# Substitutions in a minibinder against an HTH arsR-type domain protein

The surface covered by the binder was mostly helical and largely hydrophobic. It comprised a long stretch near the target's C-terminus, where aromatic and aliphatic side chains lay among charged ones, and a patch near its N-terminus. The target was an HTH arsR-type domain-containing protein, and the binder was a minibinder of 92 residues.

Target sequence: MTSSPDLLFRALADPTRRALFERLCLDGEATVGALTAGAGISQPAVSKHLGILKQAGLVLDRHEGRQTHYSAQQRALAPLVDWTGRMTRFWEARFDDLEDLLKRMDQ

Starting binder sequence: SKKEFKQIIETLDMMIDNLEETDKIVDPKDKEIVETIAELKEMVRDLKKFVKDAMRKNALDKLPEIRKIIKKLRAKVEYFLRLFRKKIAKKQ

Modelled complex:
């Protein structure tokens, strides 16, 4: 299942939420408690951010006893990366089109 | 010729449509991105008006100014795309 670029953009728009995702990418799997350390916000707020990331498909949760740990699903960024590539190619092609037209109009 | 002017206008319309779709996708709270898209829209719309006027007047002597405007537009788009990638793809 892949999320739309719009959903992914909104999920990563919040700097705190983005930092949590980045920490999981760099440091690996962590519990909510571990992620709360150094986050500068309450544990319920961290849980809410992780829930939003989970809904977007950017993280997976694993329940072990009473603890929940989260891991990054970096492959879920693929629609966003693909969209960015399509935008780059769109603009390059359009500017090439304009240059070709201007060349035909020159003497 | 008038055909090429019309094709330039069509290309500019494709650019405007792309910017309108991009505006729907980006974070409305990211002021820098939103303002850059708005500036790009204005630049393309202004260029479209300039090209339409040149086409009506059959003013091929305006092509150097059209090239200058396109060069400025290209630079701003490249800035936008770099800014955009920087904000999205820290792990790419």
């Amino acid at each position: 299942m892949t999320s739309s670029p719009d959903l992914l953009f909104r999920a990563l728009a919040d700097p705190t939420r983005r930092a949590l995702f980045e920490r999981l990418c760099l440091d690996g799997e962590a519990t909510v408690g571990a992620l709360t350390a150094g986050a500068g916000i309450s544990q319920p707020a961290v849980s809410k951010h992780l829930g939003i990331l989970k809904q977007a498909g950017l993280v997976l949760d694993r329940h072990e006893g009473r603890q929940t740990h989260y891991s990054a699903q970096q492959r879920a960024l693929a629609p966003l990366v693909d969209w960015t590539g399509r935008m780059t190619r769109f603009w390059e092609a359009r500017f090439d089109d304009l240059e070709d037209l201007l060349k035909r109009m020159d003497q | 010729s008038k055909k090429e002017f019309k094709q330039i206008i069509e290309t500019l319309d494709m650019m405007i449509d792309n910017l309108e779709e991009t505006d729907k996708i980006v974070d409305p709270k990211d002021k820098e991105i939103v303002e850059t898209i708005a500036e790009l829209k204005e630049m393309v719309r202004d260029l479209k008006k300039f090209v339409k006027d040149a086409m009506r007047k059959n003013a091929l002597d305006k092509l150097p100014e059209i090239r200058k405007i396109i060069k400025k537009l290209r630079a701003k788009v490249e800035y936008f795309l770099r800014l955009f990638r920087k904000k999205i793809a820290k792990k790419q």

Every structure and outcome described here reflects how the interface looked in a computed prediction, and none was measured in a laboratory. Each step made one substitution in the template, meaning the best design up to that point, and was compared with it.

## Helix 3 and the target's C-terminal stretch

Step 1 changed binder isoleucine 70 to phenylalanine in helix 3, where the isoleucine rested against target Phe95 and Leu98. The resulting binder was predicted to be about as tight as the template, which was retained. The phenylalanine met the same residues, suggesting that isoleucine already covered this hydrophobic spot adequately.

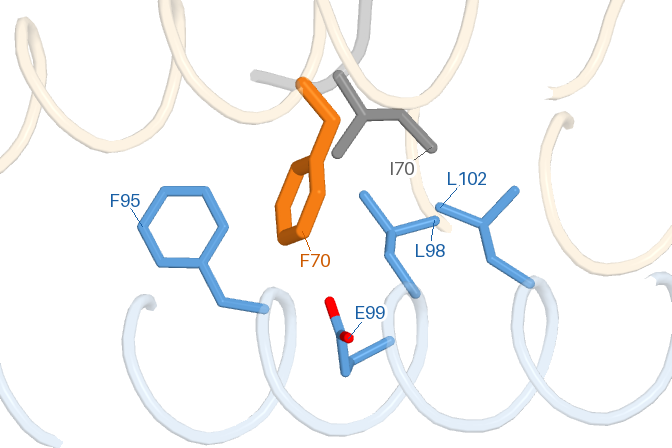
Isoleucine 70 to phenylalanine, with the old side chain in gray, the new one in orange, and target Phe95, Leu98, Glu99 and Leu102 in blue. In every panel, a dashed line is a polar contact in that particular model; the text counts only contacts that most of the models share.

Step 2 changed binder arginine 67 to glutamate. The arginine formed salt bridges with target Glu99 and Asp106 and lay against Leu102. With the charge reversed, the modelled hold on the target was essentially unchanged, and the substitution was set aside. Glu67 kept only the Leu102 contact, but binder Arg74 now paired with target Glu99, which may have offset the lost bridges.

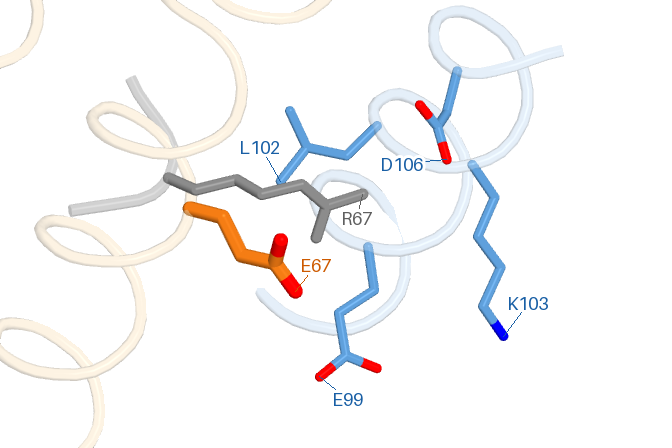
Arginine 67 to glutamate, beside target Glu99, Leu102, Lys103 and Asp106.

## The loop after helix 1 and the binder's C-terminal end

Step 3 changed binder aspartate 30 to phenylalanine, at a loop position that had no consistent contact with the target. This substitution helped predicted binding and entered the template. The ring settled against target Phe9, Leu12 and Ala13, while binder Val26 and Lys29 gained contacts with Phe9 and Ala13, respectively. An aromatic side chain probably buried a nonpolar patch for which a small, charged one was poorly suited.

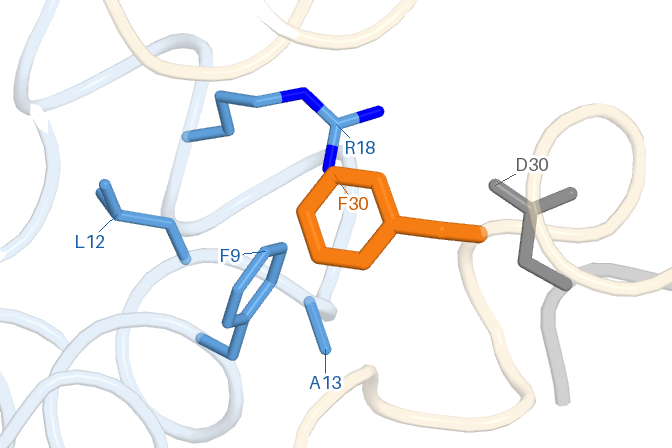
Aspartate 30 to phenylalanine, with target Phe9, Leu12, Ala13 and Arg18.

Step 4 changed binder lysine 90 to proline in the C-terminal tail, where the lysine made no lasting target contact. Judged against the template, it conferred no appreciable change in predicted binding and was not kept. The proline only grazed target Leu77, apparently burying too little surface to matter.

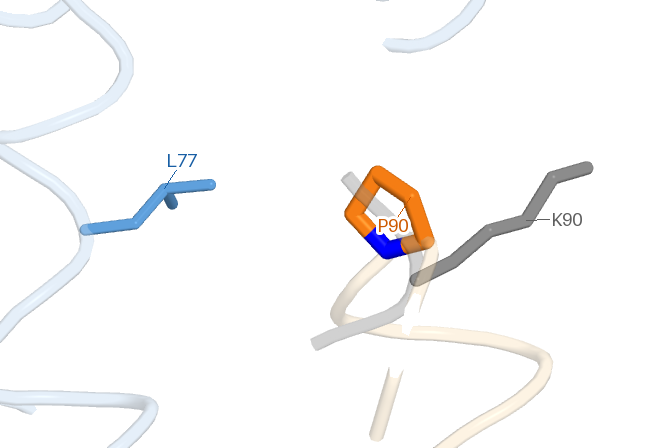
Lysine 90 to proline, near target Leu77.

Step 5 changed binder lysine 91 to alanine, shortening a tail side chain that lay against target Leu26. The variant was computed to bind about as tightly as the template, so the lysine stayed. Alanine touched target Phe21 instead, perhaps trading one peripheral contact for another of similar value.

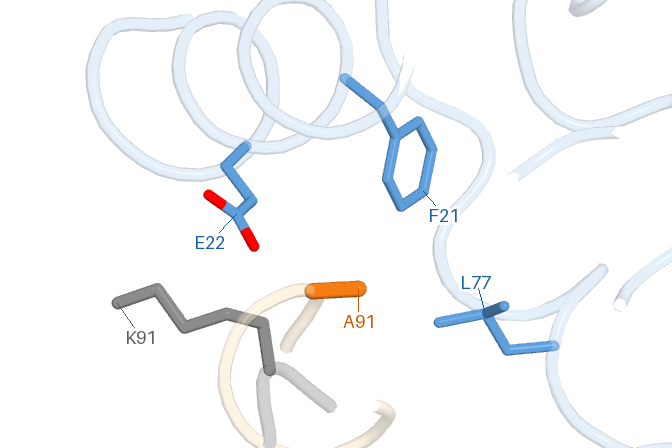
Lysine 91 to alanine, with the old binder laid onto the new pose beside target Phe21, Glu22 and Leu77.

Step 6 changed binder isoleucine 88 to tyrosine, late in helix 3, where the isoleucine contacted target Phe9 and Leu80. The predicted hold remained much the same, and isoleucine was retained. Tyrosine found no stable partner, and helix 1 lost contacts with target Asp6 and Met87. New contacts elsewhere, including binder Phe30 with target Arg18 and binder Ile33 with target Phe9, may have compensated.

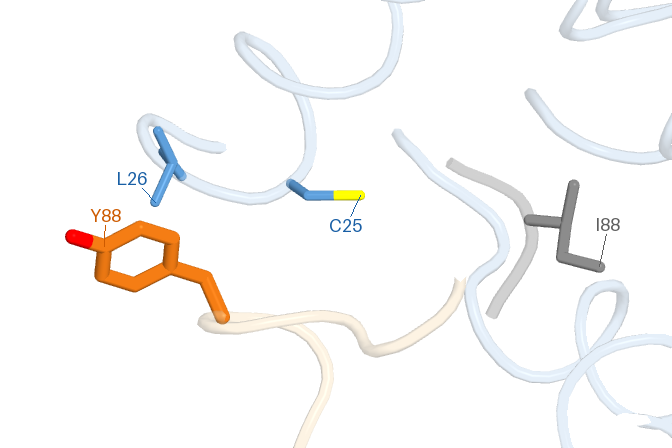
Isoleucine 88 to tyrosine, with the old binder laid onto the new pose beside target Cys25 and Leu26.

Step 7 changed binder lysine 87 to valine, at a neighboring helix 3 position with no regular target partner. The substitution helped modelled binding and was carried forward. Valine itself only brushed target Leu12, but binder Ile88 left target Phe9 and gained Val81 and Thr84, and binder Lys91 reached target Glu22. Replacing a long, charged side chain with a compact, nonpolar one may have let this end of the helix seat better.

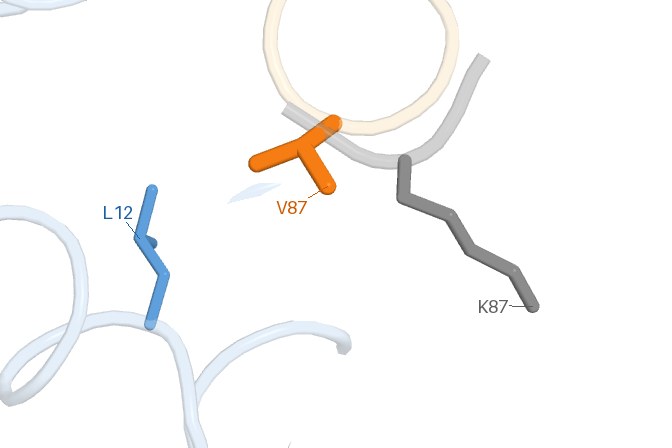
Lysine 87 to valine, near target Leu12.

Step 8 changed binder phenylalanine 84 to arginine, replacing a helix 3 ring that lay against target Phe9 and Trp83. Relative to the template, it diminished predicted binding and was rejected. Arginine contacted target Trp83, Thr84 and Met87 but not Phe9. Binder Ile88 also lost target Val81, and binder Lys91 lost its salt bridge to target Glu22. A charged group was probably a poor replacement within this aromatic cluster, even though it still touched the target.

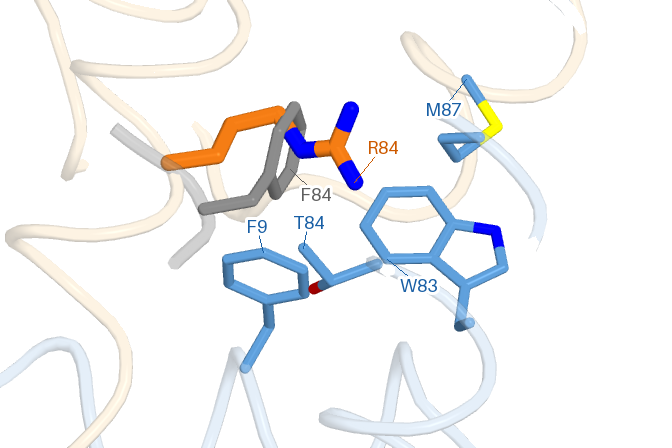
Phenylalanine 84 to arginine, with target Phe9, Trp83, Thr84 and Met87.

## The length of helix 3 and the target's N-terminal patch

Step 9 changed binder leucine 60 to arginine, early in helix 3, where the leucine made glancing contact with target Met105. The resulting binder was expected to be about as tight as the template and did not replace it. Arginine formed a hydrogen bond to the backbone of Met105, but at the edge of an interface such a bond competes with water and may yield little.

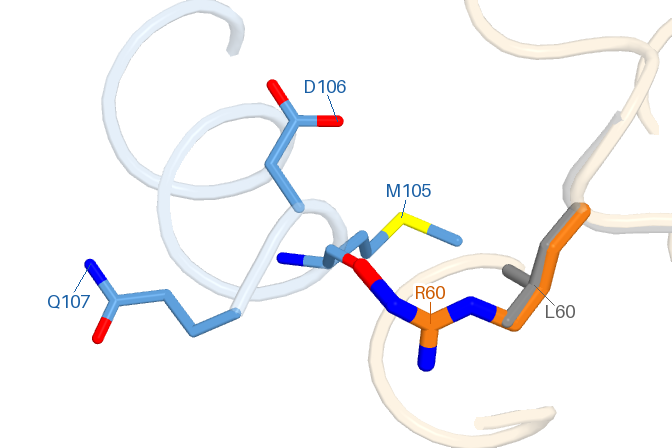
Leucine 60 to arginine, beside target Met105, Asp106 and Gln107.

Step 10 changed binder phenylalanine 30 to aspartate, removing the ring from target Phe9, Leu12 and Ala13. With this reversal the computed hold loosened, and phenylalanine was retained. Aspartate made no persistent contact, and binder Val26 and Lys29 parted from target Phe9 and Ala13. The ring therefore appeared to anchor the surrounding loop as well as cover the patch.

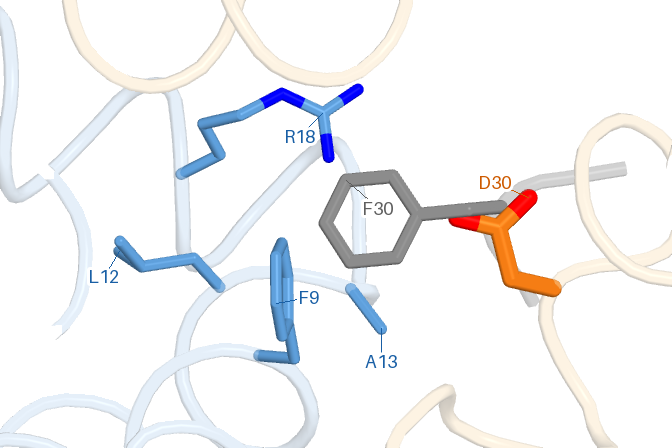
Phenylalanine 30 to aspartate, with target Phe9, Leu12, Ala13 and Arg18.

Step 11 changed binder valine 77 to isoleucine in the middle of helix 3, opposite target Trp91 and Phe95, both of which the valine touched. It neither clearly helped nor hurt predicted binding, and valine stayed. Isoleucine met the same rings, so the site seemed to accommodate an extra carbon without rewarding it.

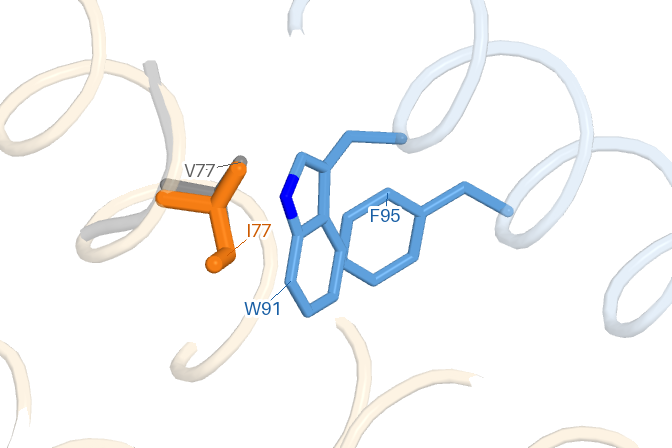
Valine 77 to isoleucine, with target Trp91 and Phe95.

Step 12 changed binder leucine 63 to lysine, at a helix 3 position resting on target Met105. Judged against the template, it left modelled binding about the same and was not adopted. Lysine preserved the contact, adding a hydrogen bond to the Met105 backbone and a salt bridge to target Asp106. The cost of drawing polar groups out of water, or the loss of contacts such as binder Glu4 with target Leu101, may have cancelled any benefit.

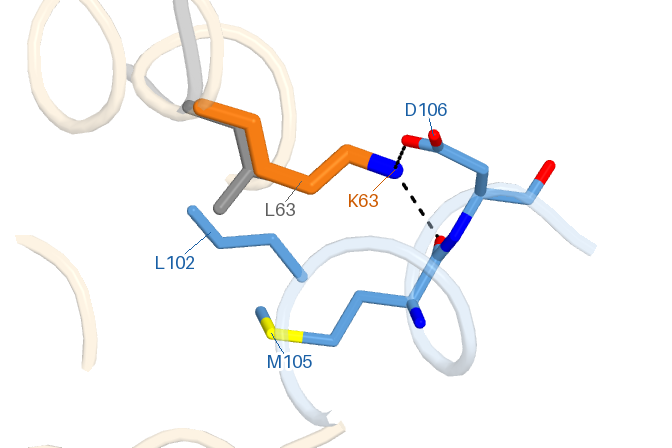
Leucine 63 to lysine, beside target Leu102, Met105 and Asp106.

Step 13 changed binder phenylalanine 80 to leucine in helix 3, where the ring only skimmed target Trp91. The variant was predicted to be a tighter binder and became the template. The leucine had no consistent target contact. Elsewhere, binder Met15, Asn18 and Val87 gained contacts with target Leu98, Trp91 and Phe9, respectively, while others, including binder Met14 with target Phe90, were lost. A smaller side chain may have let the helices settle differently, but the contacts alone did not explain the gain.

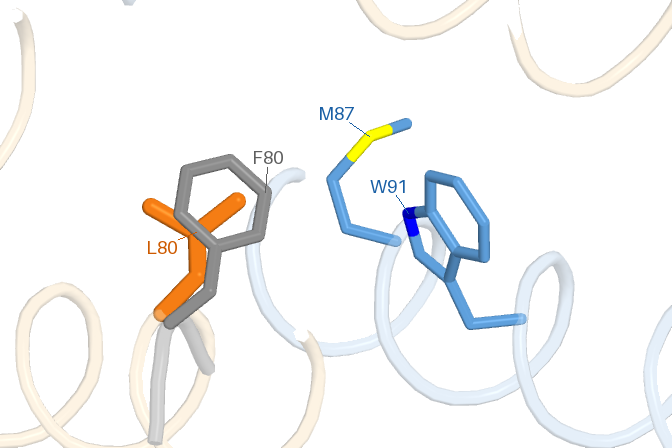
Phenylalanine 80 to leucine, near target Met87 and Trp91.

Step 14 changed binder phenylalanine 30 to aspartate in this updated template, where the ring still covered target Phe9, Leu12 and Ala13. The predicted hold loosened again, and the substitution was discarded. Aspartate did not engage the patch, and binder Lys29 lost target Ala13. The preference for a nonpolar ring here evidently persisted despite the changes in helix 3.

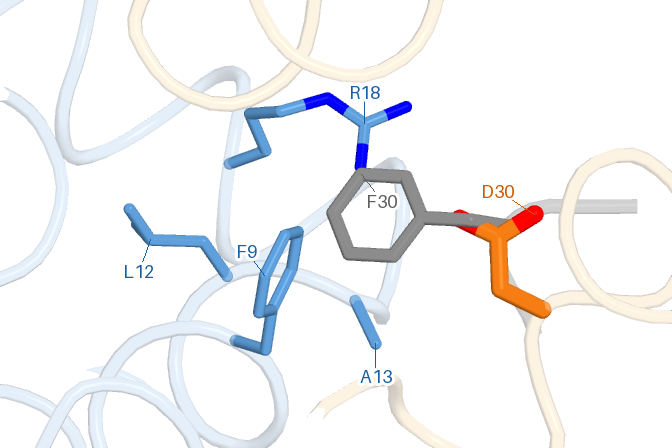
Phenylalanine 30 to aspartate, beside target Phe9, Leu12, Ala13 and Arg18.

## The binder's tail

Step 15 changed binder lysine 90 to proline, this time from a pose in which the lysine lightly touched target Gln74. It made no real difference to computed binding, and the template stood. Proline lay against target Phe21, Glu22 and Cys25, while binder Lys91 lost its packing against Glu22. The tail seemed to rearrange without a net gain.

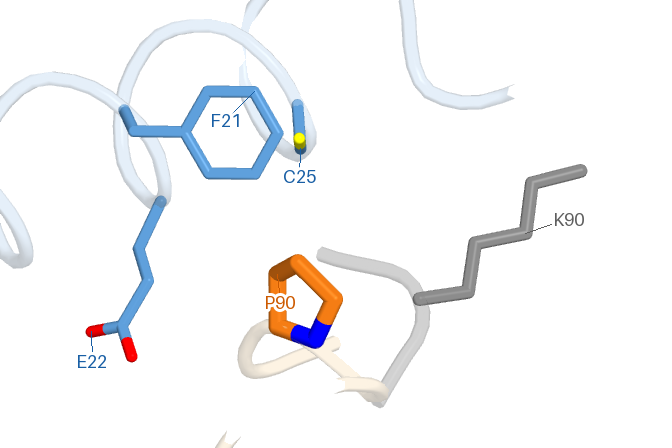
Lysine 90 to proline, with the old binder laid onto the new pose beside target Phe21, Glu22 and Cys25.

Step 16 changed binder lysine 91 to alanine, the lysine now lying along target Glu22, Cys25 and Leu26. Compared with the template, it conferred no clear change in predicted binding and was not kept. Alanine contacted target Phe21, and binder Lys90 took over target Glu22, suggesting again that the tail had several nearly equivalent arrangements.

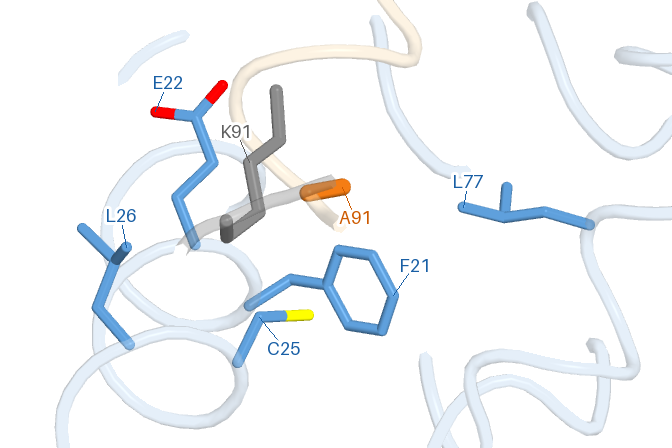
Lysine 91 to alanine, with target Phe21, Glu22, Cys25, Leu26 and Leu77.

## The middle of helices 1 and 3

Step 17 changed binder leucine 73 to isoleucine, at a helix 3 position in contact with target Phe95. The resulting binder was modelled as about equal in tightness to the template, so leucine remained. Isoleucine met the same ring and presumably offered it a similar hydrophobic surface.

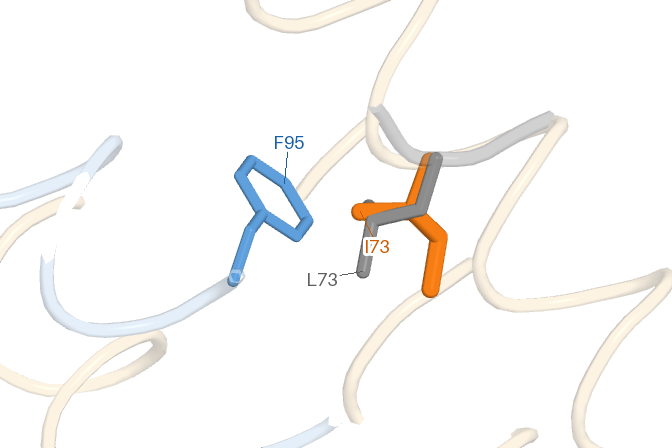
Leucine 73 to isoleucine, beside target Phe95.

Step 18 changed binder lysine 72 to glutamate, at an adjacent position that did not engage the target. With this substitution the predicted hold was effectively unchanged, and lysine was retained. Glutamate also stayed clear of the target, which probably explained why the sign of the charge mattered so little.

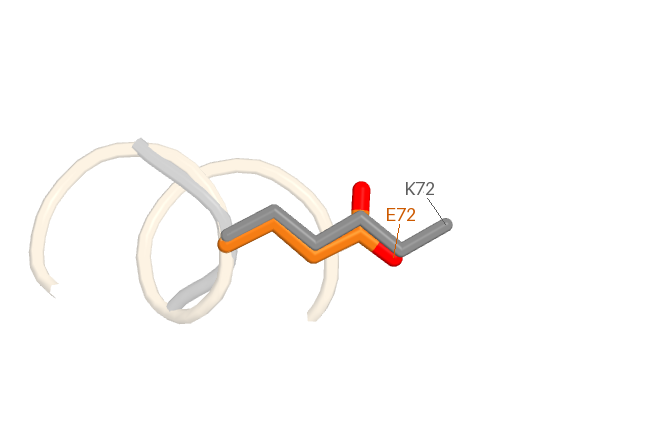
Lysine 72 to glutamate, with no target residue close enough to be drawn.

Step 19 changed binder methionine 14 to aspartate in helix 1, where the methionine leaned on target Arg94. It did not appreciably alter predicted binding and was not adopted. Aspartate made only faint contact with target Phe90 and Arg94, with no salt bridge to the latter, so the methionine's packing had probably contributed little.

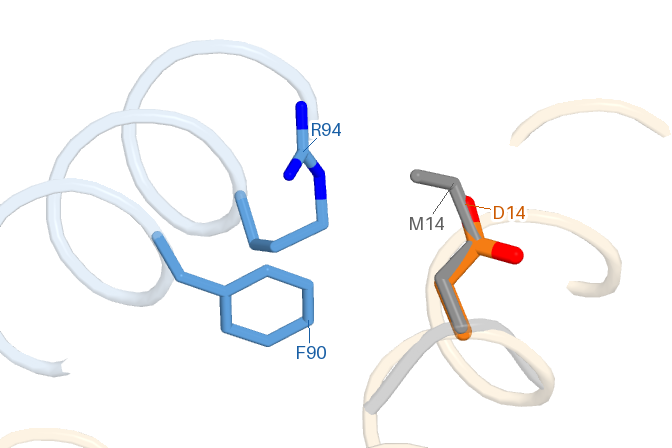
Methionine 14 to aspartate, near target Phe90 and Arg94.

## The whole interface

The best design was the template established in step 13. It combined aspartate 30 to phenylalanine, lysine 87 to valine and phenylalanine 80 to leucine. Its interface was modelled with confidence, and its predicted binding ranked far above that of the starting design.

Final binder sequence: SKKEFKQIIETLDMMIDNLEETDKIVDPKFKEIVETIAELKEMVRDLKKFVKDAMRKNALDKLPEIRKIIKKLRAKVEYLLRLFRKVIAKKQ

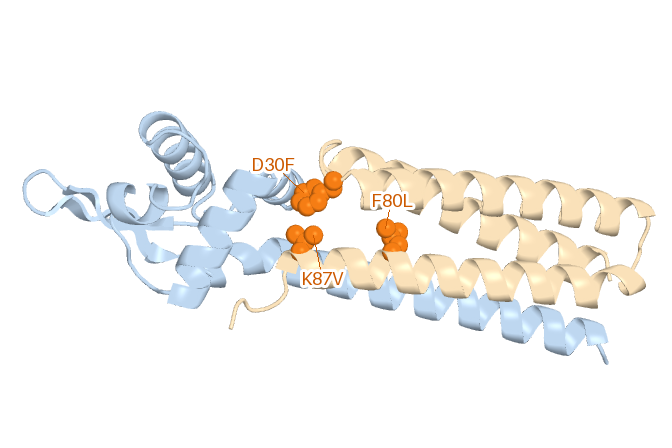
The whole final complex, with the target in pale blue, the binder in pale orange and the side chains that differ from the start as orange spheres.

The predictions favored a binder that covered both hydrophobic regions of this target. Along the C-terminal stretch, binder Ile8, Met15, Leu19, Ile70, Leu73 and Val77 formed a nonpolar face against target Trp91, Phe95, Leu98 and Leu101, and binder Asn18 hydrogen-bonded to Trp91. Positions 70, 73 and 77 each accepted another hydrophobic side chain without benefit. The other positions in this group were not varied, so their importance was inferred from contacts alone.

Around target Phe9, Leu12, Ala13 and Trp83, the predictions favored aromatic rings at binder positions 30 and 84 and a compact nonpolar residue at 87. They also preferred leucine to phenylalanine at binder position 80, apparently through an indirect effect. The choices to avoid were charged side chains facing this patch, namely aspartate at 30, arginine at 84 and lysine at 87. Added polar bonds near the target's C-terminus, charge reversals at binder positions 67 and 72, and substitutions in the tail were tolerated but brought no predicted advantage.